# Mutations in a minibinder against a bacterial HEPN domain-containing protein

The target was a bacterial HEPN domain-containing protein.

Target sequence: MDPNNYKDWLDIANERAADADGILKNRSQSIGSVYMAGYAIECSLKALLRYRNKPFPKHGNQGHNLRGLWKAAEFSVTDIRDSTGAKTFFIDKWDTSLRYQLTCNSSLTMAELVNGAKQLTGYIQSQIRRQSGRRR

Starting minibinder sequence: SDEELEDLADNFFLQGPEEFDDYVAETISSKSKSAKSKDDKKKLKEAKSKLKELKKLEKKAWSKSMQREIDLIDEIVDLLLDV

This is the structural model for those sequences.
Amino acid sequence: MDPNNYKDWLDIANERAADADGILKNRSQSIGSVYMAGYAIECSLKALLRYRNKPFPKHGNQGHNLRGLWKAAEFSVTDIRDSTGAKTFFIDKWDTSLRYQLTCNSSLTMAELVNGAKQLTGYIQSQIRRQSGRRR
Amino acid sequence: SDEELEDLADNFFLQGPEEFDDYVAETISSKSKSAKSKDDKKKLKEAKSKLKELKKLEKKAWSKSMQREIDLIDEIVDLLLDV
């Protein structure tokens, strides 16, 4: 059953984040942590778009296109300060084909990449909080 | 300035926590030197305690700390804007 409202999407995003953390903690070199981290970002973006009552593809290649979802959220890639490349990895290189790979096409560790995903999801979720009127 | 504090809070996650954390610590120190009311001093002490908690969460697992981090950032900003 697909999520119905923005809070359901947030719950799923948080579950994927927990999955990424758990994998990273127990299998620090497994691409599985980065794979789950990308879904945490995707679901956070979908929560924001749902909150704004904007359409987005739920399935297929476009539903997993993080760059497309970032742009649909009206966020700019140039606003991302990314000295390590950990955040832009998810915008530019993450996709579902990673489930068939042992490594990311990146010089960064899985921990560094997961930290970049933490930063992206934090930004997205703080935007939902701010737009909901929970801050001045 | 209040505007700079809000900008650092908005960008906490995209630009990294250190600028926010340092600016808040400096703001607490500066406002503590000039604070005169018991209420303002209480708010500054509360902001300092929340900053300590926030800094600990910055190093912890992503998933369960995120909403508390967002809450703490907002609460710190609200406290400092009121002082």

Every structure and every change in binding described here was predicted by computation, not measured.

## Trial 1: Leu14 to Phe and Gln15 to Asn

Both mutations fell in the loop after the binder's first helix. Leu14 had rested against target Trp70 and Tyr123, with a backbone hydrogen bond to Lys87, while Gln15 touched target Arg81.

Computed binding went up, and this design became the template for further mutations. Phe14 kept the leucine's contacts and added packing against target Ile80, Lys87 and Leu120, while Asn15 stayed beside Arg81. The aromatic ring probably filled this largely hydrophobic site more completely, although either mutation could have contributed.

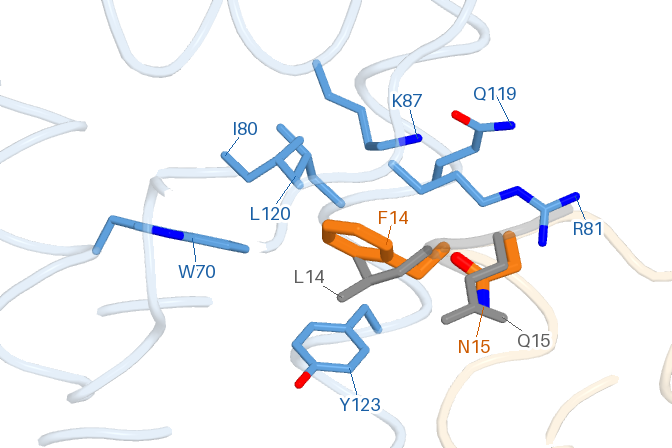
Leu14 to Phe and Gln15 to Asn, with old side chains gray, new ones orange, and target residues including Trp70, Arg81 and Tyr123 blue. Dashes in these pictures mark polar contacts in a single prediction; the description keeps to bonds found in a majority of the models.

## Trial 2: Glu58 to Leu and Asp74 to Ile

Glu58, in the binder's third helix, had only grazed target Lys118. Asp74, in the fourth, had formed a salt bridge with target Arg135.

Predicted affinity was lower than the template's. Leu58 remained marginal, and Ile74 lay against target Arg129 and Arg130 with no charge to offer them. Binder Phe14 also lost its backbone hydrogen bond. Removing acidic groups near such a basic surface may explain the decline.

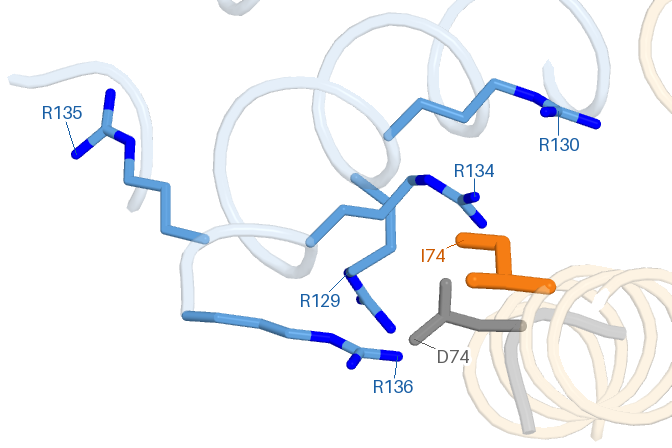
Asp74 to Ile, with target Arg129, Arg130 and Arg135.

## Trial 3: Phe14 to Tyr and Met66 to Ser

Binder Phe14 had sat among target Trp70, Ile80, Lys87, Leu120 and Tyr123. Met66, in the binder's fourth helix, had covered target Lys118, Thr121 and Gly122.

Computed binding went down sharply. No reliable bound arrangement emerged, so there were no new contacts to inspect. Tyrosine may have put a hydroxyl in nonpolar surroundings, and serine may have been too short to replace methionine's packing.

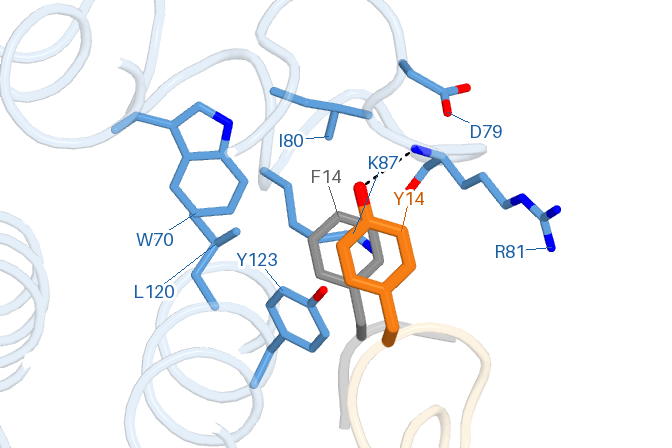
Phe14 to Tyr, with target Trp70, Ile80, Leu120 and Tyr123.

## Trial 4: Met66 to Ser and Gln67 to Thr

These mutations shortened neighbors in the binder's fourth helix. Met66 had lain across target Lys118, Thr121 and Gly122, and Gln67 had hydrogen-bonded to target Gln125.

Predicted affinity was far lower, and the binder could not be placed with confidence. The shorter side chains plausibly failed to reach the target helix.

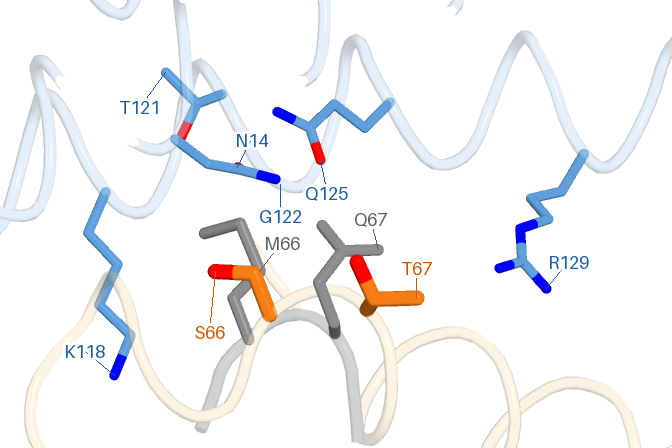
Met66 to Ser and Gln67 to Thr, with target Thr121, Gly122 and Gln125.

## Trial 5: Phe14 to Leu and Asn15 to Asp

In the binder's loop, Phe14 had occupied the site around target Trp70 and Tyr123, and Asn15 had leaned against target Arg81.

With this pair, computed binding went down. Asp15 gained a salt bridge to Arg81, but binder Glu19 lost its own. Leu14 retained only its contact with Tyr123 and the backbone hydrogen bond to target Lys87. Trading one salt bridge for another apparently did not offset the thinner packing.

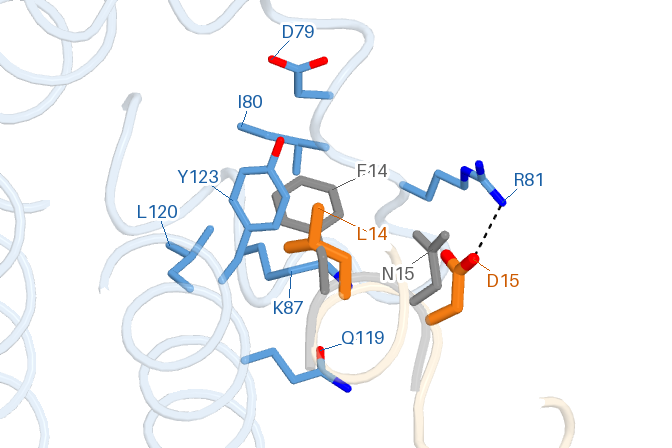
Phe14 to Leu and Asn15 to Asp, with target Arg81, Lys87 and Tyr123.

## Trial 6: Asp10 to Glu and Met66 to Ser

Asp10, in the binder's first helix, had made salt bridges with target Arg130 and Arg135. Binder Met66 had covered the surface around target Gly122.

The result was a much lower predicted affinity, with no dependable model of the complex. Every design carrying Ser66 had ended this way, which suggested that methionine's packing mattered, although that mutation was never made alone.

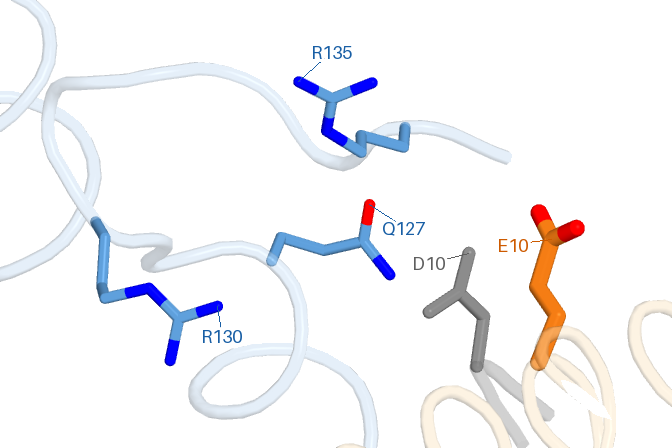
Asp10 to Glu, with target Gln127, Arg130 and Arg135.

## Trial 7: Phe13 to Ile and Phe14 to Trp

This trial replaced adjacent rings in the binder's loop. Phe13 had contacted target Lys118, Gln119 and Gly122, and Phe14 the site around target Trp70 and Leu120.

Computed binding went down steeply, and the binder's position was left uncertain. Tryptophan may have been too bulky for the site, or branched isoleucine a poor substitute for a flat ring against the target helix.

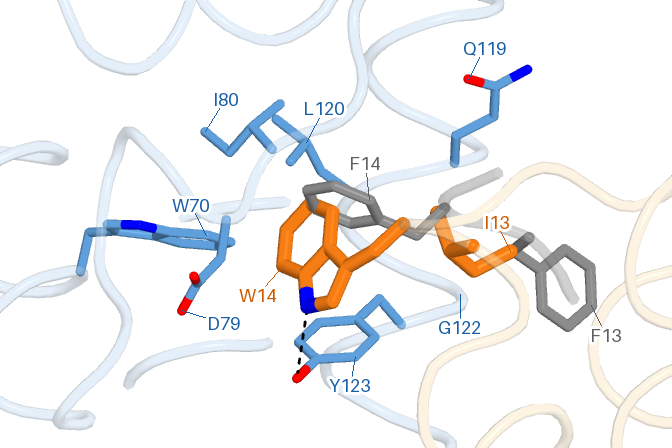
Phe13 to Ile and Phe14 to Trp, with target Trp70, Gln119, Gly122 and Tyr123.

## Trial 8: Glu58 to Ala and Ser63 to Glu

Binder Glu58 had made only glancing contact with target Lys118. Ser63, early in the binder's fourth helix, had nestled against target Ala17 and Ala18, hydrogen-bonding to Asp21 through both backbone and side chain.

Predicted affinity was far lower. Ala58 stayed peripheral, while Glu63 still touched the target alanines but lost the bonds to Asp21. The salt bridge between binder Glu69 and Lys118 also disappeared. Repulsion between Glu63 and Asp21 was a likely contributor.

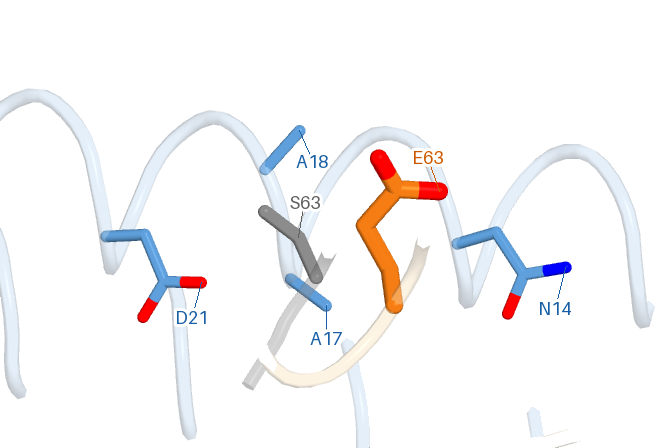
Ser63 to Glu, with target Ala17, Ala18 and Asp21.

## Trial 9: Phe13 to His and Glu19 to Lys

Binder Phe13 had lain along target Lys118, Gln119 and Gly122. Glu19, in the binder's second helix, had formed a salt bridge with target Arg81.

Computed binding went down by a wide margin. His13 no longer reached Lys118, and Lys19 placed a positive charge close to Arg81. Turning attraction into repulsion probably hurt, and the smaller, more polar ring may have added to the cost.

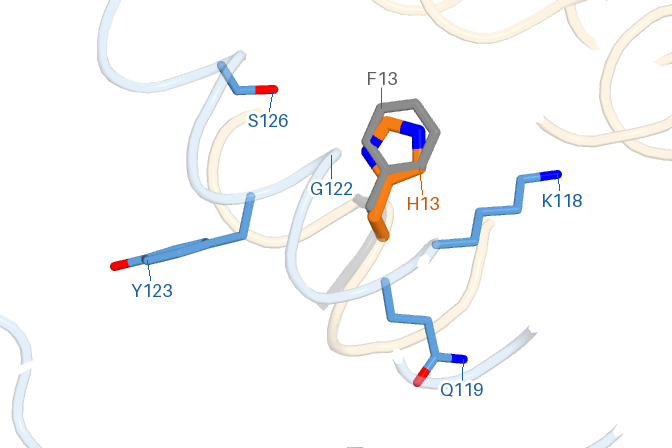
Phe13 to His, with target Lys118, Gln119 and Gly122.

## Trial 10: Ile70 to Leu and Leu81 to Glu

Both positions belonged to the binder's fourth helix. Ile70 had touched target Arg129, whereas Leu81 had no lasting contact with the target.

Predicted affinity was much higher, and this design became the new template. Leu70 reached target Ser126 as well as Arg129, while Glu81 stayed off the interface. Elsewhere, binder Glu6 gained packing and a salt bridge with target Arg130, and binder Gln67 a hydrogen bond to target Asn14. Leucine's shape may have fitted better, and the added negative charge may have suited the basic site, but their effects were not separated.

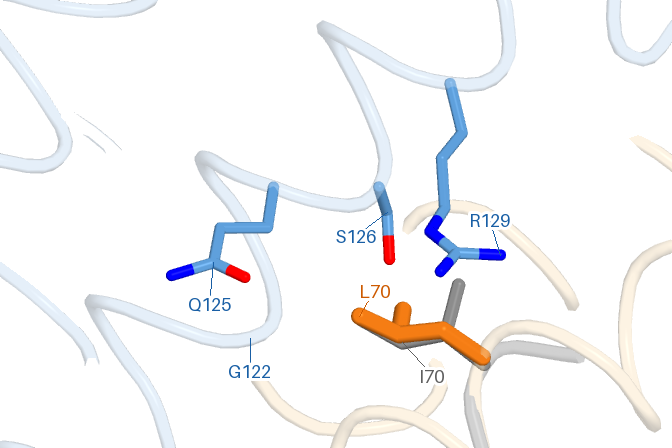
Ile70 to Leu, with target Gln125, Ser126 and Arg129.

## Trial 11: Asp10 to Gln and Ile73 to Trp

In the new template, binder Asp10 had formed a salt bridge with target Arg130. Ile73, in the binder's fourth helix, had no consistent partner on the target.

Computed binding went down markedly. Gln10 merely brushed target Tyr123, Ser126 and Gln127, while Trp73 settled against Ser126 and Arg130. Binder Asp74 picked up a salt bridge to Arg130. These new contacts seemingly could not make up for the lost charge at position 10, or the large ring disturbed the fit.

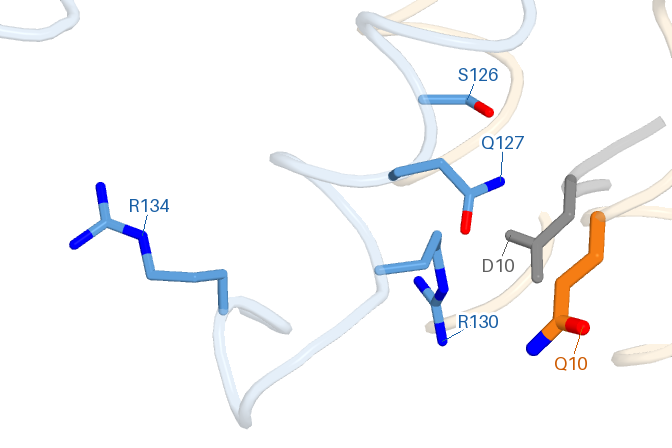
Asp10 to Gln, with target Ser126, Gln127 and Arg130.

## Trial 12: Phe14 to Glu and Met66 to Ile

Binder Phe14 had filled the site lined by target Trp70, Ile80, Leu120 and Tyr123, and binder Met66 had rested on target Thr121 and Gly122.

This variant had a far lower predicted affinity. Ile66 preserved the methionine's contacts, but Glu14 kept only Ile80 and Tyr123, and binder Glu6 let go of target Arg130. A carboxylate in a mostly nonpolar site was the likelier problem, though a cost from isoleucine could not be excluded.

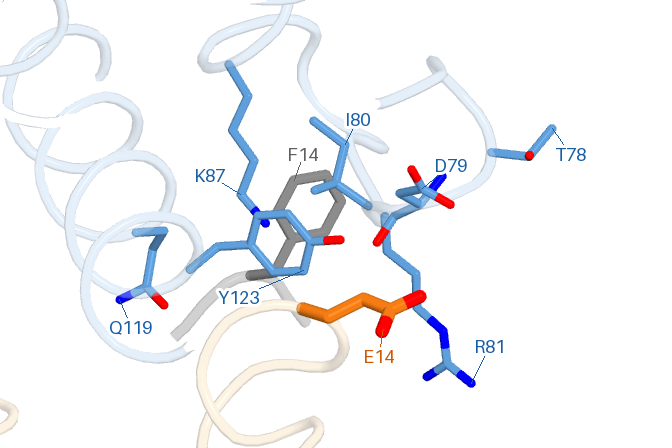
Phe14 to Glu, with target Ile80, Lys87 and Tyr123.

## Trial 13: Phe14 to Leu and Glu69 to Ile

Binder Phe14 had spanned target Trp70, Ile80, Lys87, Leu120 and Tyr123. Glu69, in the binder's fourth helix, had only skimmed target Lys118 in this template.

Computed binding went down substantially. Leu14 touched just Lys87 and Tyr123, without the backbone hydrogen bond, and Ile69 made no persistent contact. Leucine probably underfilled the site, and removing an acid near Lys118 may have compounded the loss.

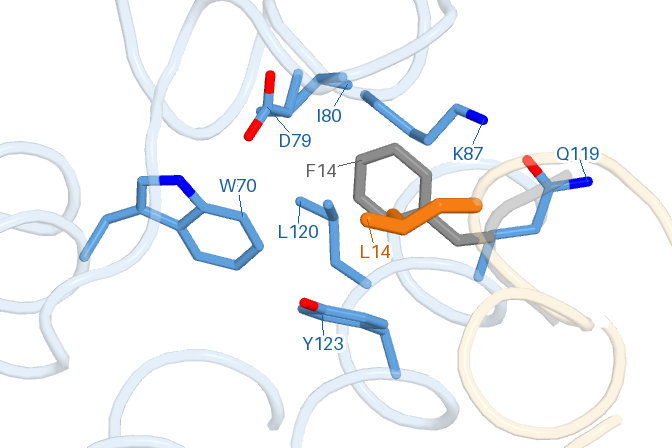
Phe14 to Leu, with target Trp70, Lys87, Leu120 and Tyr123.

## Trial 14: Phe14 to Glu and Trp62 to Phe

Binder Phe14 had engaged the site around target Trp70. Trp62, at the start of the binder's fourth helix, had lodged among target Ala17, Asp21, Ala37, Ala40, Val114, Ala117, Lys118 and Thr121, hydrogen-bonding to the last.

Predicted affinity was much lower. Glu14 formed a salt bridge with target Lys87 but retained packing only with Tyr123. Phe62 lost contact with Ala37, Ala117 and Thr121, and lacked the indole nitrogen that had donated the hydrogen bond. Both hydrophobic sites were probably left poorly filled.

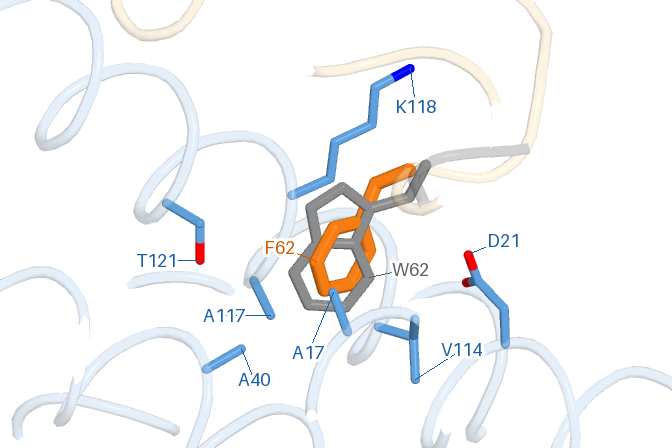
Trp62 to Phe, with target Ala17, Ala40, Val114 and Thr121.

## Trial 15: Asn15 to Tyr and Ser63 to Asn

Binder Asn15 had touched target Arg81. Binder Ser63 had fitted against target Ala17, Ala18 and Asp21, its hydroxyl bonded to the aspartate.

Computed binding went down a long way. Tyr15 still met Arg81, but its neighbor Phe14 lost contact with target Leu120. Asn63 kept the backbone hydrogen bond to Asp21 while losing the side-chain bond and the contact with Ala17. Either larger residue may have disrupted a close fit.

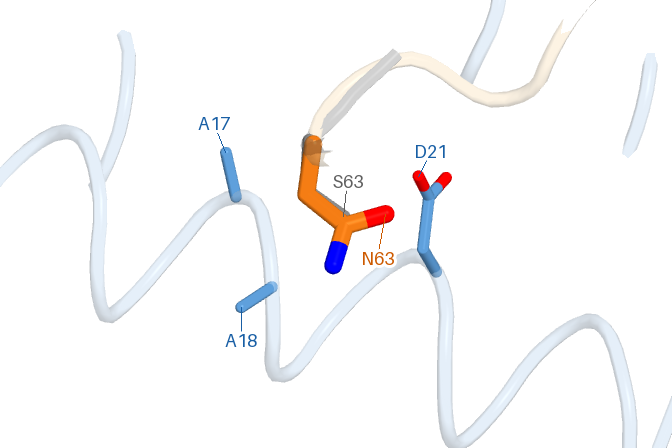
Ser63 to Asn, with target Ala17, Ala18 and Asp21.

## Trial 16: Phe14 to Leu and Asn15 to Gln

These mutations restored the binder's starting loop. Phe14 had contacted target Trp70, Ile80, Lys87, Leu120 and Tyr123, with Asn15 beside target Arg81.

Predicted affinity was far lower than the template's. Leu14 touched target Trp70, Asp79, Ile80 and Tyr123 but lost Lys87 and Leu120, while Gln15 stayed at Arg81. Binder Glu6 also parted from target Arg130. The result mirrored the first trial and again suggested that phenylalanine seated the loop better.

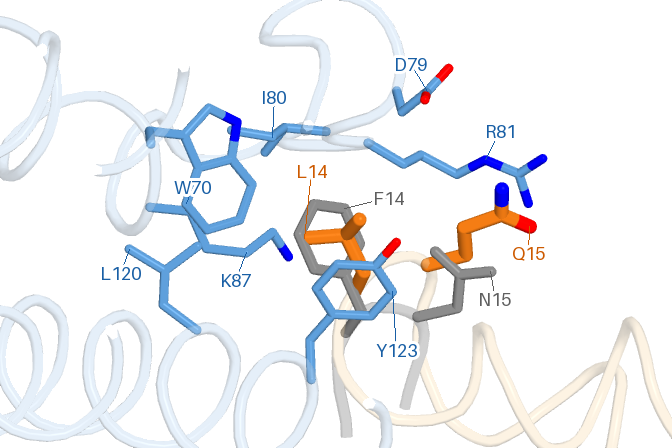
Phe14 to Leu and Asn15 to Gln, with target Trp70, Arg81, Lys87 and Tyr123.

## The final design and what the target favored

The best design came from trial 10, with a predicted affinity far higher than the starting binder's and a confidently modelled interface. It carried Leu14 to Phe, Gln15 to Asn, Ile70 to Leu and Leu81 to Glu.

Final sequence: SDEELEDLADNFFFNGPEEFDDYVAETISSKSKSAKSKDDKKKLKEAKSKLKELKKLEKKAWSKSMQRELDLIDEIVDLLEDV

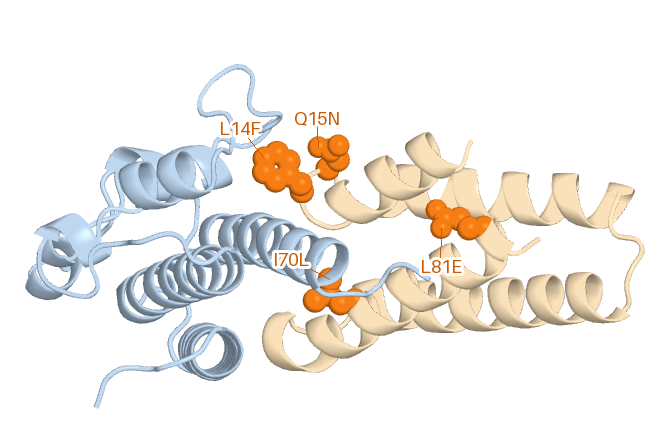
The whole final complex, with the target pale blue, the binder pale orange and side chains that differ from the start as orange spheres.

The predictions favored a binder built around aromatic anchors: phenylalanine at position 14, among target Trp70, Ile80, Leu120 and Tyr123, and tryptophan at 62, in the alanine-rich pocket beside target Thr121. Hydrophobic side chains at binder positions 13, 66 and 70, best represented by phenylalanine, methionine and leucine, covered the target helix from Lys118 to Arg129.

Around this core, they favored a small hydrogen-bond donor, binder Ser63, facing target Asp21, and a long polar side chain, binder Gln67, reaching target Asn14, Gln125 and Arg129. Acidic binder residues matched the target's arginines: Glu6 and Asp10 at Arg130, Glu19 at Arg81, and Asp71 and Asp74 at Arg129.

Because mutations came in pairs, the cautions for single positions remained inferences. The predictions argued against replacing binder Phe13 or Phe14, shrinking Trp62 or Met66, enlarging Ser63, and neutralizing or reversing the acids that faced the target's arginines.